Scientist: The binder covers a patch of loops, with adjoining strands and helices, on a bacterial ATP-binding cassette domain-containing protein.

The target is: MSPDCIHQSLHASVPLLDIHEASVMRGDALILDRLSLSLAIGQHTAILGPNGSGKSTLIRLIARQLYPLARRDGAPVIRVFGRDRWNVSELRSLIGIVSPAVQLDYTSDSPLEVFDAVVSGFFSARGLGLDHEVTPSMRERARDALAQMEASHLIGRDMASLSTGEARRVLIARALVHAPRALLLDEPCAGLDPASRRRFLESLRQLARHGTTLLLVTHHVEEILPEIDHVLLLRDGKVLQEGNKETVLTDSAITAAFAMPVHVRRRGDYYSADVD

The starting minibinder, 64 residues long, is: MEYISFLSPLFNEDSEEDKKDAEENKKFMRDLKKKDPETYEFLVKQIANWFGISVEELEKYIEQ

Backbone model:
């Protein structure tokens, strides 16, 4: 079965993610505490919470970068697209993952051209080796992904020479070469100036409108796109509240999640939060 | 009884925090193999299955 056939057979009623009572320890600190959640394909979701709430650890669980706390009676169930066994390359073809850690890795002092970084997504590799057969179709997909992220002008540049926003767009393009069903974005606006942030958010809205399910992890209410209508509030390794954006993005819920007085306002299709 | 959360052997250990956690994971498993081989065999199978690697690959990683 081709990758295109797999994506066609996945529709909104198939789960994107199911987590049942996952716990994670670092040393003697409990980072995630019997966390459970269920998300569906097509359900654009924001995971909102303060720093230290467990957001990064949750991303690692989803990405299969972390085995959760084991018990004699077995591991908690974490299913992605209804499956609990994954090869990392297979998972990455269906879920693109972009985070500050990924960006740091790709923008290190080691030479890596933008186009090679993007094409290497087909091989789940940082760059291209002599054993990688790059087809004309792969090159076309890489160019299209760069164009979709408004990053075609960066072809020929070294990843280490890019601004934070430029590198972010290239890494999303890299994640897009497989036409993933979902895109998991960890603090995707971090380090962007205001103009770059606004343009970047518009690019993400286009991805959501064209069928890529967005899973946005942030601590800023202002980054929650109009197309995102489901919100989880995370605090102390637990889901504090979950539901439709309008019911979750309230003074009381946000005050509870961030442990400080917050006033939430809606301006058009976006929300904002002020500490009073 | 709860045991340990375990970072992927396929994970790029770029942060100092991740490097520390990875070393603690390997040390925990090496100590467990000596003290409770039955639990070690159970856990190494579960963790290898989770990451989609063989038990031999995981054991090689643990002994680094």
């Amino acid at each position: 079965m081709s990758p295109d056939c797999i994506h066609q057979s996945l529709h909104a009623s198939v789960p994107l993610l199911d987590i049942h009572e996952a716990s994670v320890m670092r040393g003697d600190a409990l980072i995630l505490d019997r966390l459970s959640l269920s998300l569906a394909i097509g359900q654009h979701t924001a995971i909102l919470g303060p720093n230290g709430s467990g957001k990064s650890t949750l991303i690692r669980l989803i990405a299969r970068q972390l085995y959760p706390l084991a018990r004699r009676d077995g591991a908690p169930v974490i299913r992605v697209f209804g499956r609990d066994r994954w090869n990392v390359s297979e998972l990455r073809s269906l879920i693109g993952i972009v985070s500050p850690a990924v960006q740091l890795d790709y923008t290190s002092d080691s030479p890596l051209e933008v186009f090679d970084a993007v094409v290497s997504g087909f091989f789940s590799a940082r760059g291209l080796g002599l054993d990688h057969e790059v087809t004309p179709s792969m090159r076309e997909r890489a160019r299209d992904a760069l164009a979709q992220m408004e990053a075609s002008h960066l072809i020929g540049r070294d990843m280490a020479s890019l601004s934070t926003g430029e590198a972010r767009r290239v890494l999303i393009a890299r994640a897009l070469v497989h036409a993933p069903r979902a895109l998991l974005l960890d603090e995707p606006c971090a380090g962007l100036d205001p103009a770059s942030r606004r343009r970047f958010l518009e690019s993400l809205r286009q991805l959501a409108r064209h069928g890529t399910t967005l899973l946005l992890v942030t601590h800023h209410v202002e980054e929650i796109l109009p197309e995102i209508d489901h919100v989880l509030l995370l605090r102390d390794g637990k889901v504090l509240q979950e539901g439709n954006k309008e019911t979750v993005l309230t003074d009381s819920a946000i005050t509870a999640a961030f442990a400080m007085p917050v006033h939430v306002r809606r301006r058009g299709d976006y929300y904002s939060a002020d500490v009073d | 009884m709860e045991y340990i959360s375990f970072l992927s052997p396929l994970f790029n250990e770029d942060s100092e925090e991740d490097k520390k956690d990875a070393e603690e994971n390997k040390k925990f498993m090496r100590d467990l193999k000596k003290k409770d081989p039955e639990t070690y065999e159970f856990l190494v199978k579960q963790i290898a299955n989770w990451f989609g690697i063989s038990v031999e690959e995981l054991e090689k990683y643990i002994e680094q």

How do they meet?

Colleague: Every structure and outcome here comes from prediction, with no binding measured. A binder loop pairs backbone to backbone with target Gln65 and Tyr67. Acidic residues on the binder's first helix meet target Arg26 and Arg60, and its second helix lies against the target loop from Arg64 to Pro68. Each mutant is compared with its parent, the best design so far.

Scientist: What does F42Q do?

Colleague: It is computed to be neutral, so the parent stays. Neither phenylalanine nor glutamine at this second-helix position holds a steady contact. Elsewhere, binder Phe11 reaches target Val88 and binder Gln46 hydrogen-bonds to target Tyr67, without net benefit.

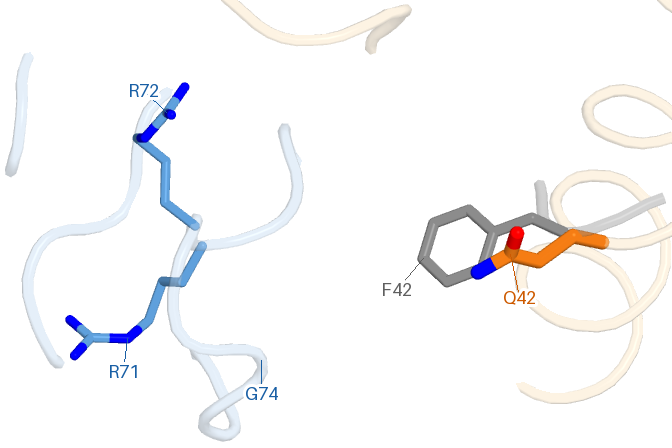
F42Q near target Arg71, Arg72 and Gly74, with the old side chain gray, the new one orange and target residues blue. In every panel, a dashed line is a polar contact in that particular model; the text goes by what most predictions agree on, which may be fewer bonds.

Scientist: And D18Q?

Colleague: This mutant is predicted to bind far more weakly. Binder Asp18, on the first helix, forms a salt bridge with target Arg60, which uncharged glutamine cannot do. That is a plausible cause, but the mutant cannot be placed reliably, so its contacts are unknown.

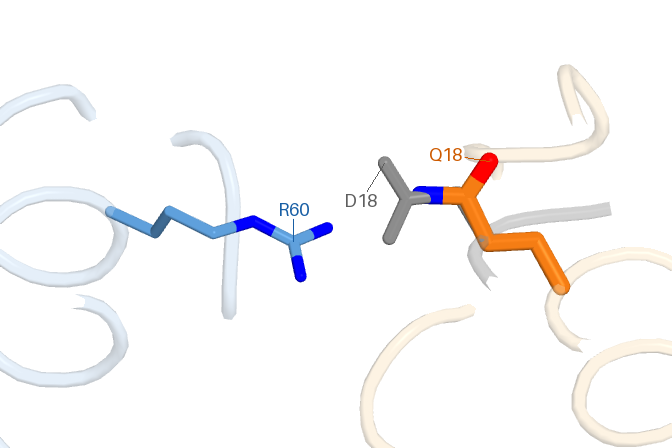
D18Q beside target Arg60.

Scientist: What about L7R/N49M?

Colleague: The pair is computed to be unfavorable. In the binder loop, Leu7 rests on target Leu66, whereas arginine brings positive charge near target Arg26 and Arg60. On the second helix, methionine trades Asn49's hydrogen bond to target Arg85 for packing. Repulsion may matter, but neither substitution is tested alone.

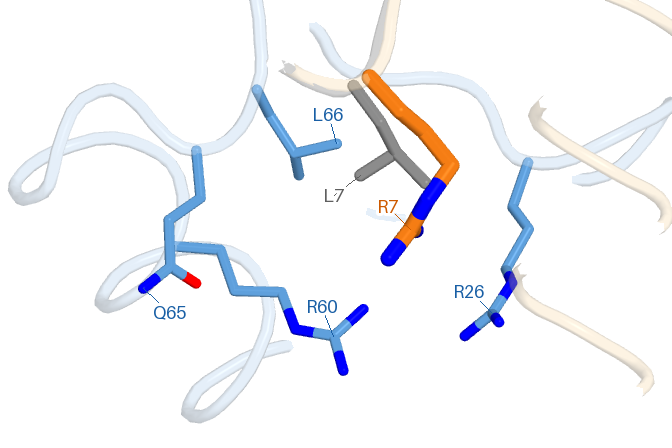
L7R among target Arg26, Arg60, Gln65 and Leu66.

Scientist: How does W50F fare?

Colleague: It is predicted to bind more tightly and becomes the parent. Binder Trp50, on the second helix, nestles among target Arg64, Tyr67, Pro68 and Ile78 and hydrogen-bonds to the backbone of target Leu66. Phenylalanine gives up that bond but keeps those neighbors and packs against Leu66, suggesting the smaller ring fits better. Binder Leu10 and Phe11 also gain contact with target Val88.

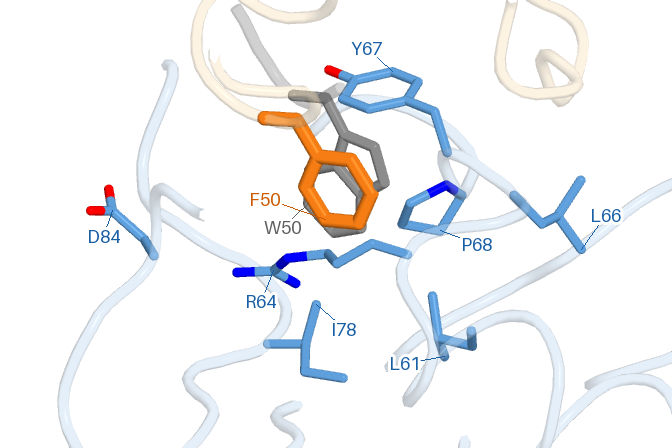
W50F among target Arg64, Leu66, Tyr67, Pro68 and Ile78.

Scientist: What happens with F6Y/E13D?

Colleague: Weaker binding is predicted. Both sit in the binder loop. Tyrosine preserves Phe6's backbone hydrogen bond and packing with target Tyr67, while the shorter aspartate loses Glu13's faint contact with target Arg60 and Gln65. These small differences don't clearly explain the result.

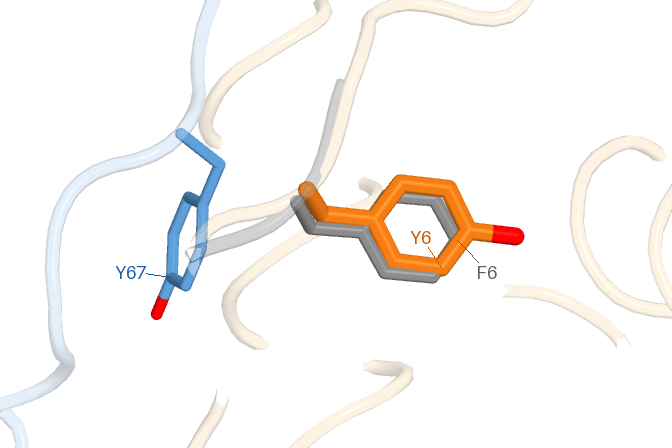
F6Y beside target Tyr67.

Scientist: And E13Y?

Colleague: That substitution is computed to be favorable and is carried forward. Glutamate grazes target Arg60 and Gln65, and tyrosine grazes only Gln65, so direct contacts explain little. Binder Ser5 gains packing against target Val24 and Met25, which may mean the loop settles better.

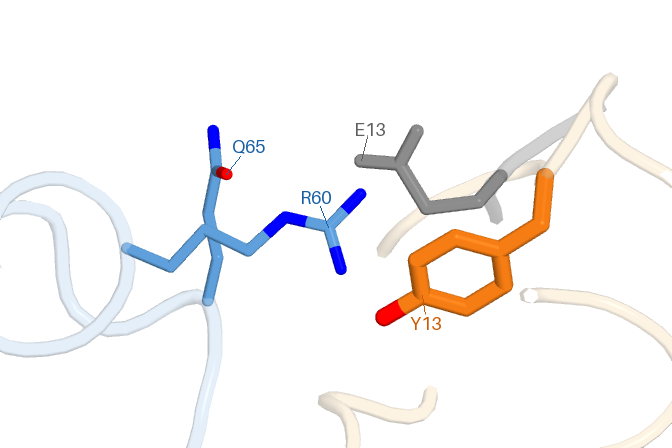
E13Y near target Arg60 and Gln65.

Scientist: What comes of E17D/F50D?

Colleague: The mutant is predicted to bind much more weakly. Shortening binder Glu17, on the first helix, removes its salt bridge and packing with target Arg26. Binder Asp50 gains a salt bridge to target Arg64 but loses the ring's contacts with target Leu66, Pro68 and Ile78. Either loss could be responsible.

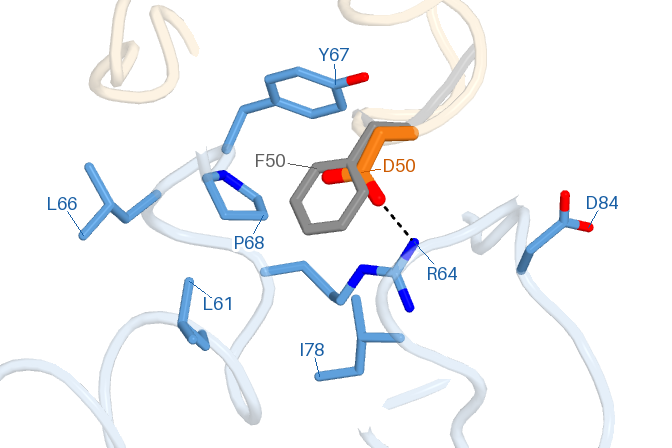
F50D among target Arg64, Leu66, Tyr67, Pro68 and Ile78.

Scientist: How about F11V?

Colleague: Predicted binding is about the same, and the parent stays. In the binder loop, Phe11 leans on target Gln65, while valine makes no lasting contact. The ring seems dispensable here.

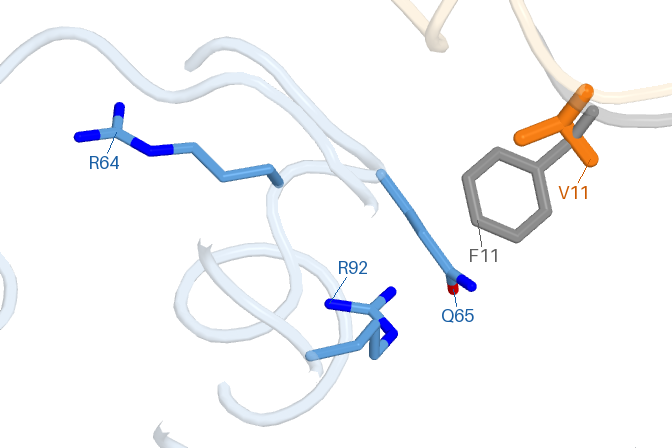
F11V near target Arg64, Gln65 and Arg92.

Scientist: What does S8N/N12P do?

Colleague: It is computed to be neutral and is not kept. In the binder loop, Asn8 retains serine's backbone pairing and packing with target Gln65 and adds a hydrogen bond to the backbone of target Arg64. Position 12 has no steady contact either way. Lost packing elsewhere, on target Val24 and Leu66, may offset the new bond.

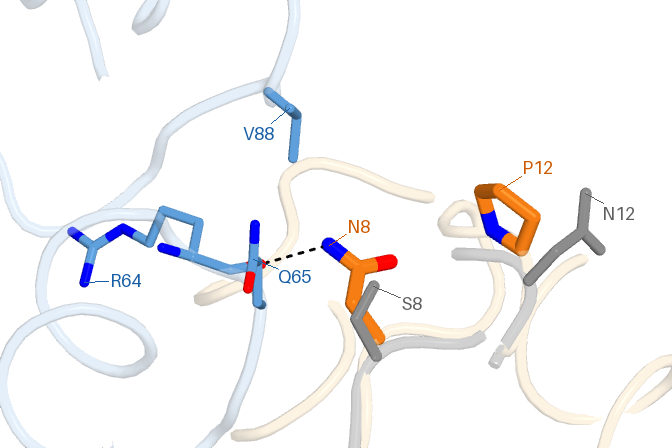
S8N/N12P near target Arg64, Gln65 and Val88.

Scientist: And S8N/Q46D?

Colleague: This pair is predicted to bind more tightly, and both substitutions enter the parent. Binder Asn8 again bonds to the backbone of target Arg64. On the second helix, Asp46 keeps glutamine's packing against target Tyr67 and adds a hydrogen bond to it. The previous mutant hints that Asp46 matters, but its proline could have masked a benefit from Asn8.

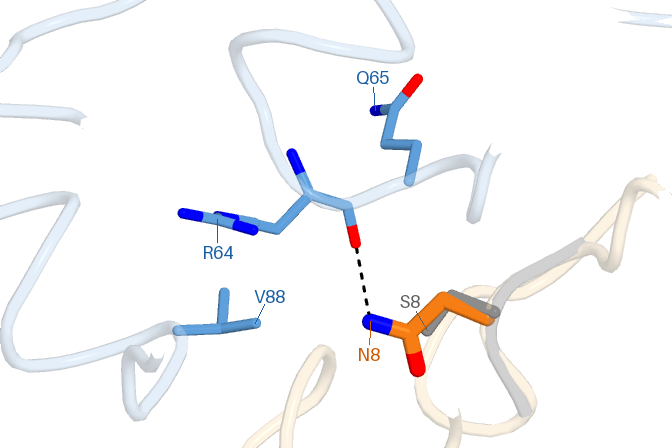
S8N near target Arg64, Gln65 and Val88.

Scientist: What about F50I?

Colleague: It is computed to be strongly unfavorable. Isoleucine still touches target Arg64 and Tyr67 but no longer reaches Pro68 or Ile78. Being hydrophobic is apparently not enough: a branched side chain probably cannot fill the space as a flat ring does.

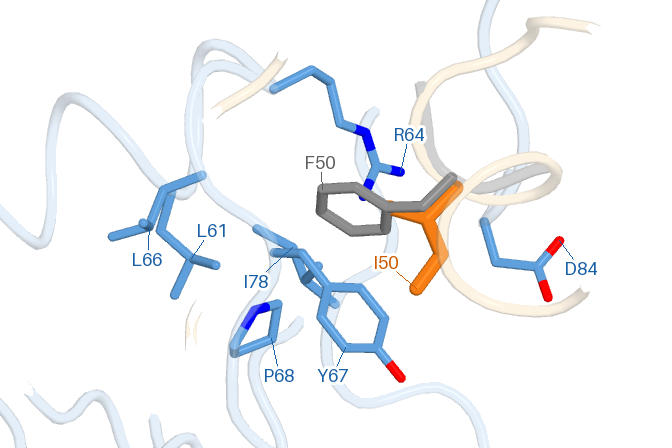
F50I among target Arg64, Tyr67, Pro68 and Ile78.

Scientist: How does I47E fare?

Colleague: Far weaker binding is predicted. Binder Ile47, on the second helix, sits against target Tyr67. The mutant has no trustworthy bound arrangement, but burying a charge against that ring would likely be costly.

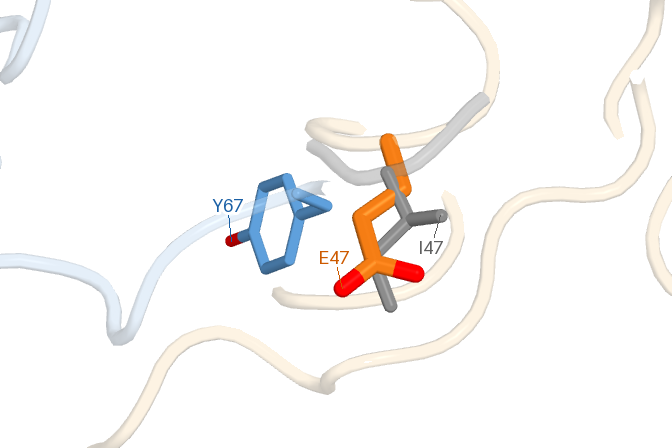
I47E beside target Tyr67, with the mutant laid onto the parent's pose.

Scientist: And L43Y?

Colleague: The substitution is computed to be highly unfavorable. Binder Leu43, on the second helix, only brushes target Tyr67 and Ala70. Tyrosine packs against Tyr67, while binder Tyr3 loses contact with target Ala70. The added bulk may disturb the neighboring fit.

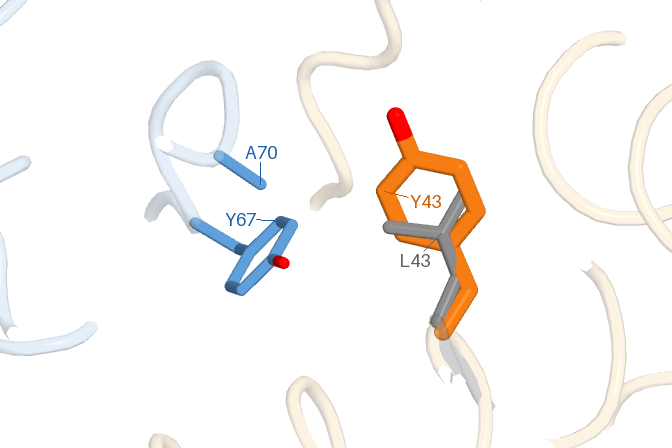
L43Y near target Tyr67 and Ala70.

Scientist: What happens with N8Q?

Colleague: It is predicted to bind much more weakly. Glutamine keeps the contacts with target Gln65 and reaches Val88, but loses the bond to the backbone of target Arg64. Serine lacks that bond too, so the size of the drop may reflect the longer side chain displacing the loop. Consistent with that, binder Leu7 comes off target Leu66.

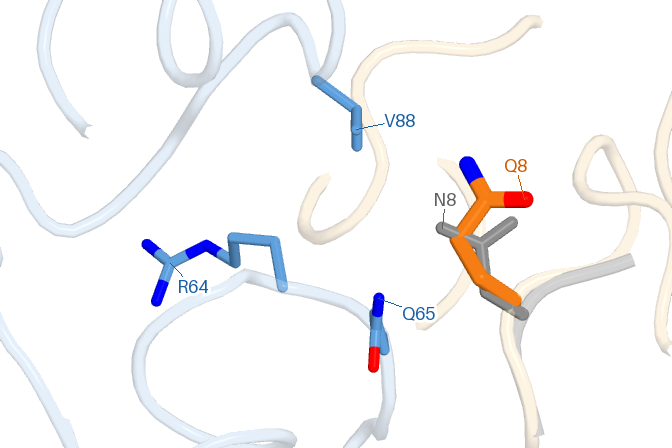
N8Q near target Arg64, Gln65 and Val88.

Scientist: What does D46P/F50W do?

Colleague: Together they are computed to be very unfavorable. Proline loses Asp46's hydrogen bond and most of its contact with target Tyr67, and may distort the binder's helix. Tryptophan restores the bond to the backbone of target Leu66, but reverses an earlier favorable substitution. Their effects cannot be separated here.

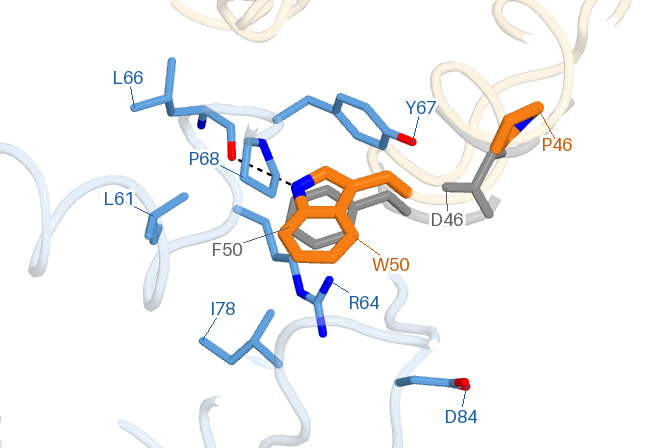
D46P/F50W among target Arg64, Leu66, Tyr67, Pro68 and Ile78.

Scientist: How about I4W?

Colleague: That mutant is predicted to bind far more weakly. In the binder loop, Ile4 skims target Tyr67, Pro68 and Leu69. Tryptophan settles on Tyr67, while binder Tyr3 shifts from target Ala70 to Met25 and binder Phe42 also leaves Ala70. The large ring seems to rearrange the loop.

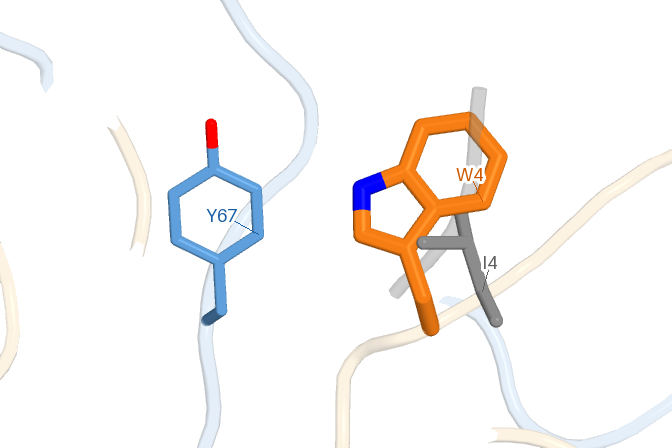
I4W beside target Tyr67, with the parent laid onto the mutant's pose.

Scientist: Which design is best overall?

Colleague: The one carrying S8N/E13Y/Q46D/W50F. It has a confidently modelled interface and is predicted to bind far more tightly than the starting design.

Its sequence is: MEYISFLNPLFNYDSEEDKKDAEENKKFMRDLKKKDPETYEFLVKDIANFFGISVEELEKYIEQ

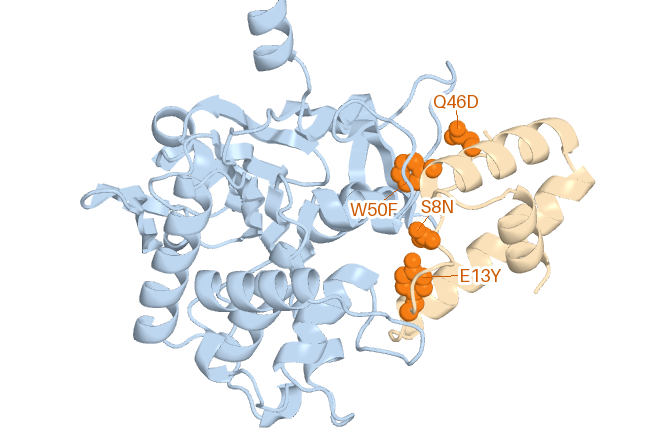
The final complex, with the target pale blue, the binder pale orange and the side chains of S8N/E13Y/Q46D/W50F as orange spheres.

Scientist: So what does this target want from a binder?

Colleague: The predictions favor a close fit around the target loop from Arg64 to Pro68. On the binder's second helix, that means an aromatic ring at 50, preferably phenylalanine, with hydrophobic Ile47 and Phe51 and hydrogen-bonding Asp46 around target Tyr67. In the binder loop, Phe6 and Asn8 pair with the target backbone, Leu7 covers target Leu66, and tyrosine is favored at 13. On the first helix, acidic Glu17, Asp18 and Asp21 complement target Arg26 and Arg60.

The predictions disfavor bulky rings at binder positions 4 and 43, glutamine at 8 or 18, glutamate at 47 and isoleucine at 50. Paired substitutions also suggest avoiding positive charge at 7, a shorter acid at 17, proline at 46 and aspartate at 50.